# Designing a minibinder for lactoylglutathione lyase

Target, lactoylglutathione lyase from Bacteroidota: MEFDRTGIILYTVAYKECVVFYEKILGLTKLFETTALTCFEFGGSYLMVELDTAQDGQKTAEERTRTCLRMNVPNVSALAEKLIAKDIVVDYQEHSWGTIAKFHDPDGNLCAFKDSKMFEAQISAFKKEHGH

Starting binder, 79 residues: VRDPNGRRRTRVPINVRDLEGNLLAKRIITFTEELREYLLRYFGAESPEDIPEAALRYVRARTRQIPPSLLRFDVRLEA

Co-folded model of the target and the binder:
Amino acid sequence: MEFDRTGIILYTVAYKECVVFYEKILGLTKLFETTALTCFEFGGSYLMVELDTAQDGQKTAEERTRTCLRMNVPNVSALAEKLIAKDIVVDYQEHSWGTIAKFHDPDGNLCAFKDSKMFEAQISAFKKEHGH
Amino acid sequence: VRDPNGRRRTRVPINVRDLEGNLLAKRIITFTEELREYLLRYFGAESPEDIPEAALRYVRARTRQIPPSLLRFDVRLEA
């Protein structure tokens, strides 16, 4: 299968707060918007934030998100500090496979900054092992 | 500890170990004092003295690769 575009849609109850978070705190560029939906540029894809009006959509924060919105960055520490300065709770983690900073949007969706270096090294190692 | 804007920070360093004591990860949860009451409610803490234990519960609930029962967590509060 070939895809023209890929993207993620977040169905949120904290719509206005999430739009501010992704645009003003994370610095994402709006592609378009309507009254209850904003679409952002997100690396090579898109991230849509849409107001969730489903009456039976009551979920805990843990049940709402079994995913993580990951943004690969050259310097995880520097961006984590910027978030902390903006009153975002950050879970900064060092692992043998790299560095990750986890945080949540105003609706409780899990987000992370991941170091690009170790991520690209994993891709290169896999390609060398399997694709010569 | 103060951020670059002069506000107080609360840091909760947490070491994650296997049951044999090997260090698997170092985590630091950092937030400002202005969010402290929100974080008490969010973590389910009843008082400020409970923040380290509440942060531990938070981290255990978010550990996805290895069941928390197979891990040990060392936690302390830094102001």

The site centers on the target strand from Val90 to His95. The binder's third strand pairs with it through backbone hydrogen bonds, while its first helix lies over the loop carrying target Asp87 and Val89. All structures and outcomes here come from computational prediction of the interface, not from measurement.

Each round tests a mutation against the parent sequence, the best design up to that point.

## Round 1

Problem: Binder Thr30 rests against target Ile84 and shares a backbone hydrogen bond with Val90. What does T30M do?

Solution: It is predicted to be harmless, and the parent sequence stays. Methionine keeps both interactions and also reaches target Tyr92, with no evident benefit.

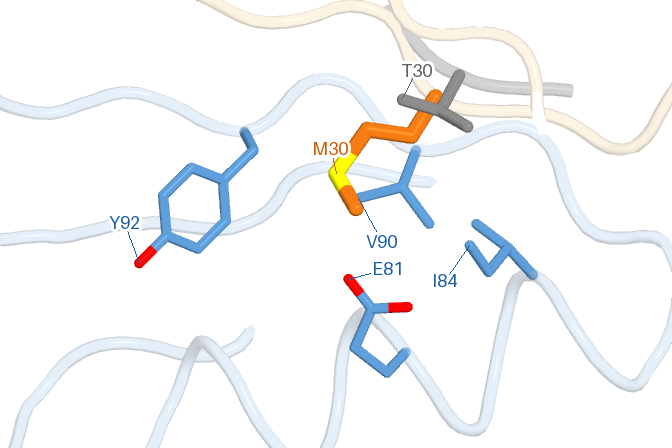
T30M, with the old side chain gray, the new one orange, and target Glu81, Ile84, Val90 and Tyr92 blue. Here and below, any dashes link polar atoms that lie close in one sampled model; the text counts only contacts that most of the models share.

## Round 2

Problem: Ala61, in the binder's second helix, has no consistent target contact. How does A61H fare?

Solution: The calculation disfavors it, so alanine stays. The variant cannot be placed reliably on the target, leaving the cause unclear.

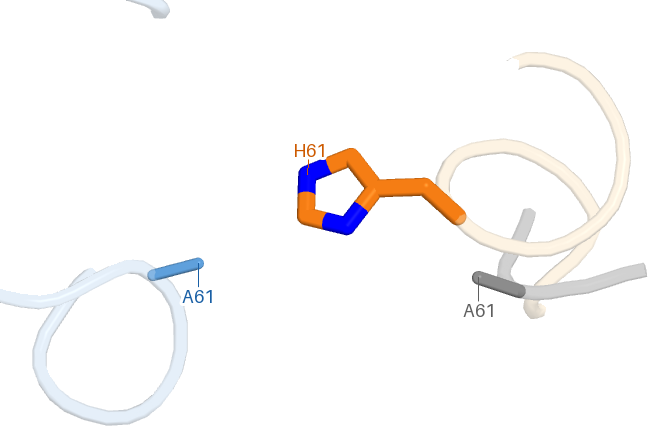
Binder mutation A61H beside the target's own Ala61.

## Round 3

Problem: Ile29, in the binder's pairing strand, leans on target Asp91. What follows from I29G?

Solution: It is predicted to be harmful and is dropped. Its modelled position is uncertain, but glycine removes the side chain and may loosen the strand.

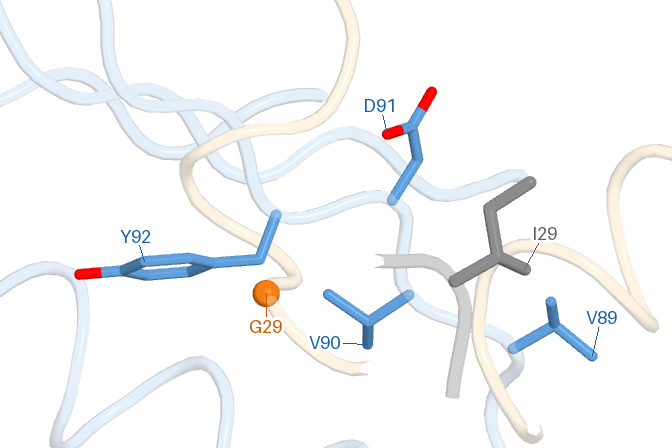
I29G overlaid on the parent's pose, with target Val89 through Tyr92.

## Round 4

Problem: Arg9, in the binder's second strand, forms a salt bridge with target Glu81 and touches Ile84. Does R9M matter?

Solution: The calculation is indifferent, and arginine stays. Methionine cannot form the salt bridge, which suggests it is dispensable, though there is no dependable model of this complex.

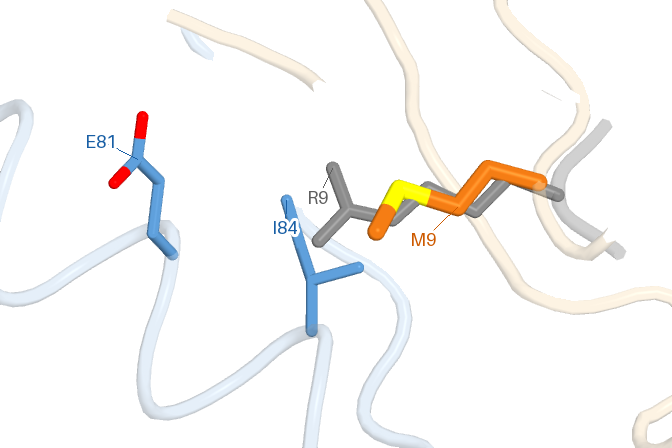
R9M near target Glu81 and Ile84.

## Round 5

Problem: Arg27, in the binder's pairing strand, makes a salt bridge with target Asp91 and lies against Gln93. What is expected of R27P?

Solution: Proline is disfavored and set aside. No trustworthy placement emerges, but proline lacks both the charge and a backbone NH, and probably distorts the strand.

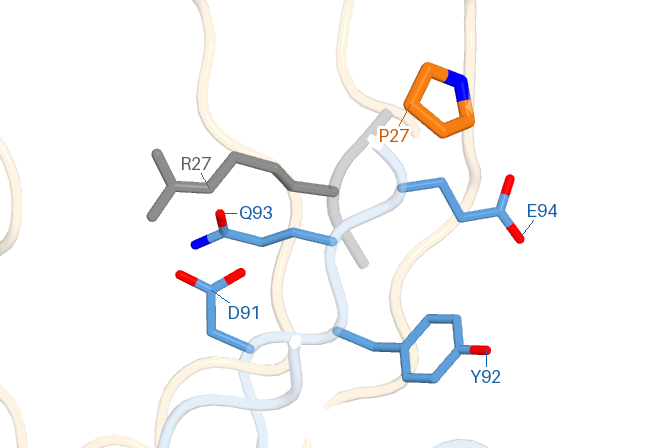
R27P overlaid on the parent's pose, with target Asp91 through Glu94.

## Round 6

Problem: Binder Ile29 sits against target Asp91. How does I29M compare?

Solution: It is predicted to be neutral, so isoleucine remains. The new contacts are uncertain, but methionine may supply nonpolar bulk that glycine lacks.

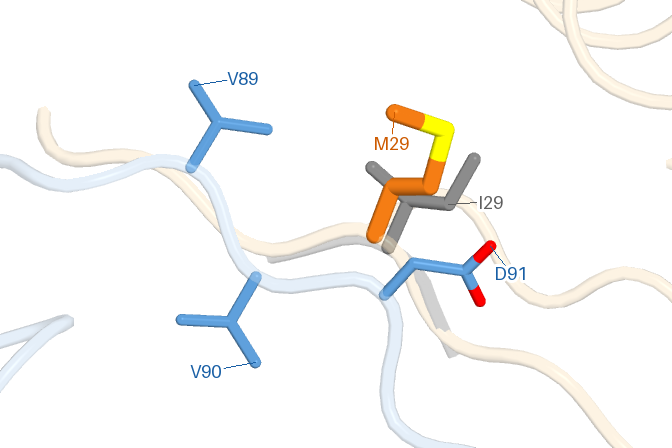
I29M overlaid on the parent's pose, with target Val89, Val90 and Asp91.

## Round 7

Problem: Leu35, in the binder's first helix, meets target Asp87. What does L35A do?

Solution: The calculation strongly favors it, and it enters the parent sequence. Alanine still touches target Asp87, and binder Glu34 now rests against that residue too, despite their like charges. The smaller side chain plausibly lets the helix settle closer to the loop.

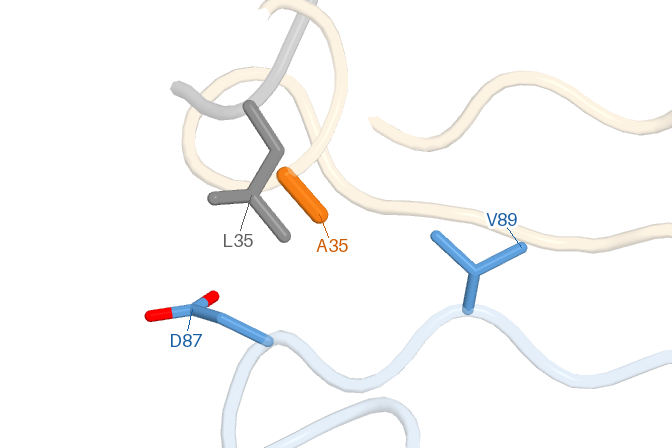
L35A beside target Asp87 and Val89.

## Round 8

Problem: Ala25, in the binder's pairing strand, touches target His95. What is the effect of A25S?

Solution: Serine is predicted to be harmful and is not kept. The contact persists, so the cause is not obvious. Perhaps the hydroxyl loses access to water without gaining a partner.

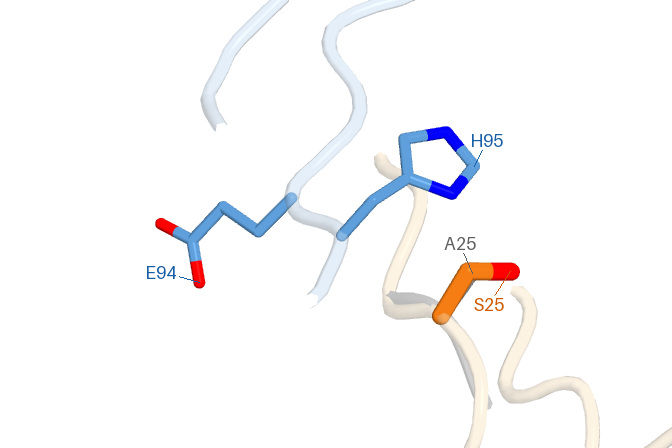
A25S near target Glu94 and His95.

## Round 9

Problem: What if A25H replaces the same binder alanine beside target His95?

Solution: This is predicted to be harmless, and alanine stays. Histidine also contacts target His95, so size seems an unlikely explanation for the serine result. Its ring may offer enough packing to offset its polarity.

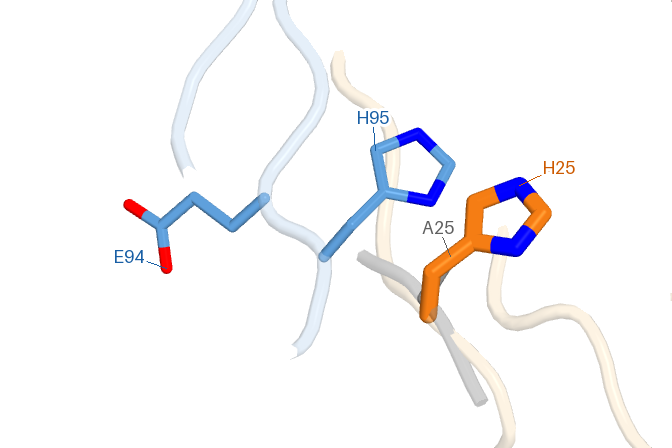
A25H near target Glu94 and His95.

## Round 10

Problem: Binder Arg27 pairs its charge with target Asp91 and touches Gln93. How does R27H fare?

Solution: It is predicted to be helpful and joins the parent sequence. Histidine hydrogen-bonds to target Asp91 and nestles against both Asp91 and Gln93. A compact polar ring may fit better than flexible arginine while, unlike proline, preserving the strand.

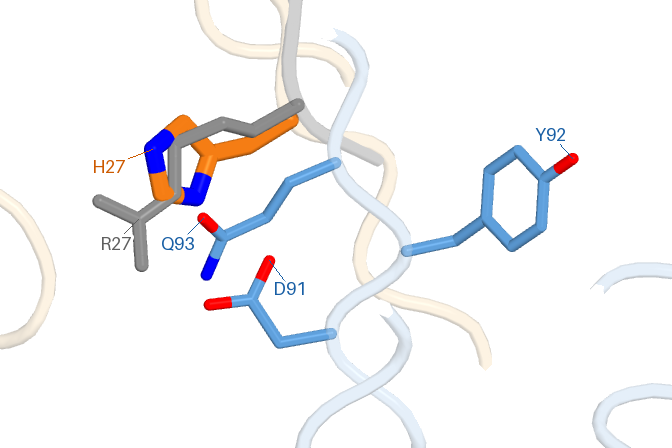
R27H, with the earlier binder superposed on the new pose, beside target Asp91, Tyr92 and Gln93.

## Round 11

Problem: Binder Ile29 contacts target Asp91. What happens when I29V removes one carbon?

Solution: The calculation disfavors it, and isoleucine stays. Valine keeps the contact and binder Tyr58 also reaches Asp91, but binder Tyr38 loses a hydrogen bond to the backbone of target His104. Together with glycine and methionine, this suggests position 29 needs more bulk than valine provides.

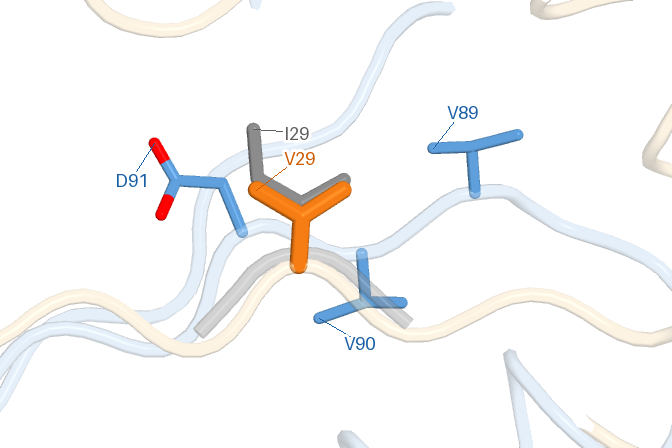
I29V beside target Val89, Val90 and Asp91.

## Round 12

Problem: Tyr42, in the binder's first helix, lies against target His104. What does Y42L do?

Solution: Leucine is favored and carried forward. It still meets His104, although binder Phe31 leaves target Val89 and binder Tyr38 loses its hydrogen bond to target His104. Leucine may simply fit better than the large ring. The Tyr38 bond also appears dispensable, so its loss is a doubtful explanation for round 11.

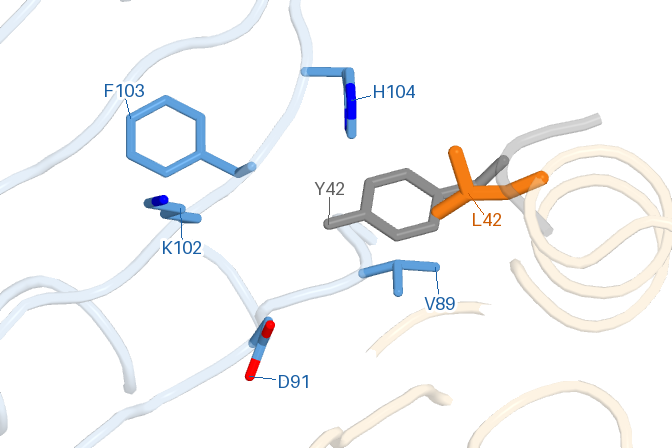
Y42L with target Val89, Asp91, Lys102, Phe103 and His104.

## Round 13

Problem: Binder Ala35 touches the acidic target residue Asp87. How does A35K fare?

Solution: It is predicted to be very harmful, so alanine remains. Lysine contacts target Asp87 and Val89 without forming a salt bridge, and binder Glu34 no longer rests on Asp87. Like leucine, it may prop the helix away from the loop.

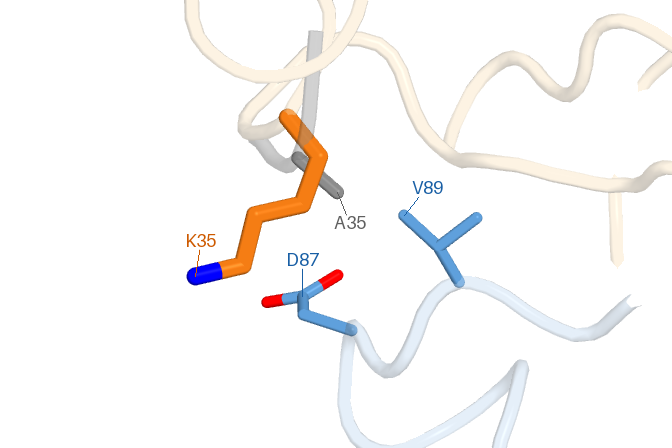
A35K beside target Asp87 and Val89.

## Round 14

Problem: Leu24, in the binder's pairing strand, only grazes target Glu94, His95 and Ser96. Does L24F matter?

Solution: The prediction hardly moves, and leucine stays. Phenylalanine merely brushes target His95, probably lying too far out to contribute.

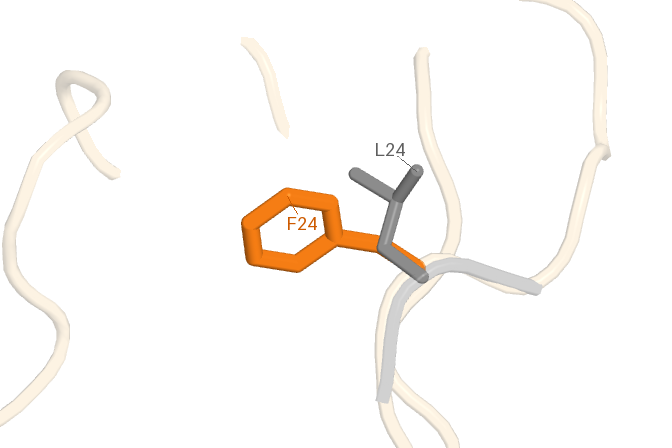
L24F, with the earlier binder superposed on the new pose and no target residue near enough to draw.

## Round 15

Problem: Binder Leu42 rests on target His104. What follows from L42V?

Solution: The calculation strongly disfavors it, and leucine is retained. Valine scarcely reaches His104, and renewed contact between binder Phe31 and target Val89 does not compensate. Valine seems too short, whereas tyrosine may be bulkier than ideal.

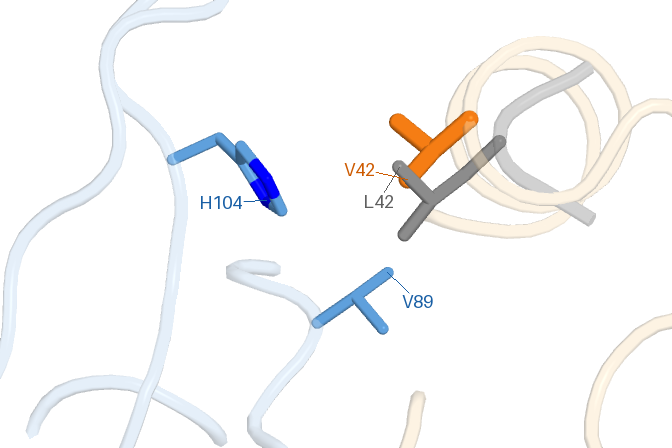
L42V with target Val89 and His104.

## Round 16

Problem: Binder Ile28 shares a backbone hydrogen bond with target Tyr92. What does I28T do?

Solution: It is predicted to be harmless, leaving the parent sequence unchanged. The bond survives, and binder Arg64 gains contact with target Asp52. Threonine, branched like isoleucine, probably supports the strand similarly.

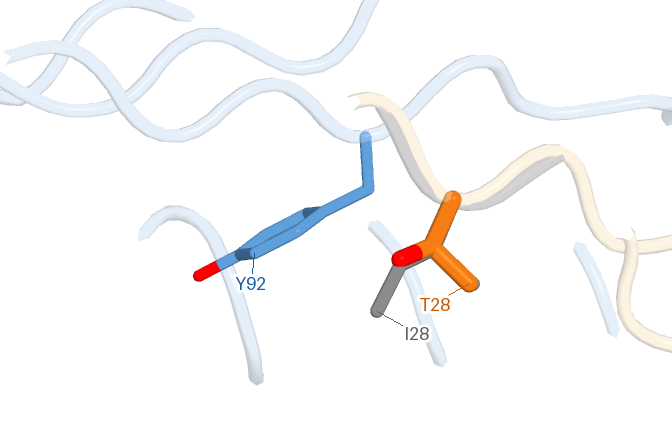
I28T, with the earlier binder superposed on the new pose, beside target Tyr92.

## Round 17

Problem: Binder Leu24 skims target Glu94, His95 and Ser96. How does L24V compare?

Solution: The calculation shows no clear preference, so leucine stays. Valine keeps the glancing contacts, while binder Arg62 and Arg64 now meet target Glu63 and Asp52, respectively. Position 24 again looks peripheral.

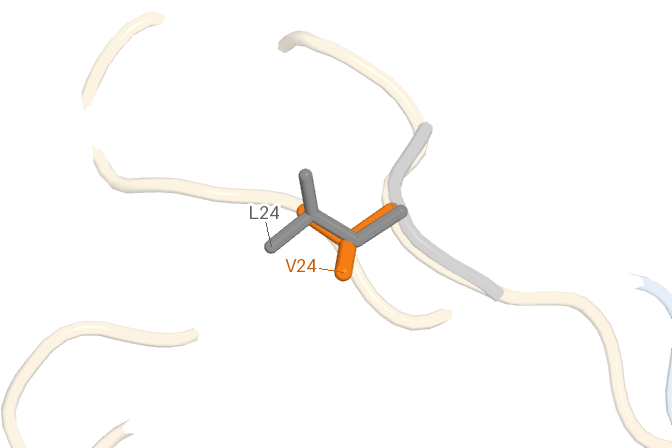
L24V, with the earlier binder superposed on the new pose and no target residue near enough to draw.

## What this target wants

The best design carries R27H, L35A and Y42L, and the calculation favors it far above the start.

Final sequence: VRDPNGRRRTRVPINVRDLEGNLLAKHIITFTEEAREYLLRLFGAESPEDIPEAALRYVRARTRQIPPSLLRFDVRLEA

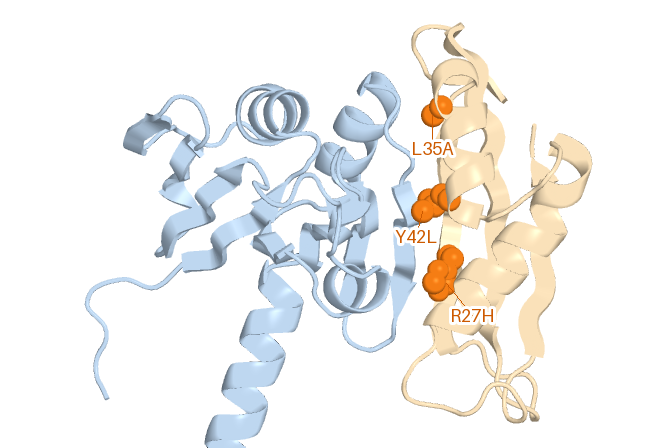
The final complex, with the target pale blue, the binder pale orange, and the side chains changed by R27H, L35A and Y42L as orange spheres.

The final interface is confidently modelled. Binder Lys26, Ile28 and Thr30 pair through their backbones with target Glu94, Tyr92 and Val90. Binder Arg7 and Thr32 make polar contacts with target Asp87, while binder Tyr38 and Leu39 cover target Val89, though no round varies these four.

Along the binder's strand, the predictions favor histidine at 27 and a sizable nonpolar side chain at 29, both facing target Asp91, with alanine or histidine at 25. In its helix, they favor small alanine at 35 against target Asp87 and leucine at 42 against target His104. Binder positions 9, 24, 28 and 30 tolerate the mutations tried.

The predictions argue against serine at 25, proline at 27, glycine or valine at 29, and histidine at 61, and most strongly against a long side chain at 35 or one as short as valine at 42.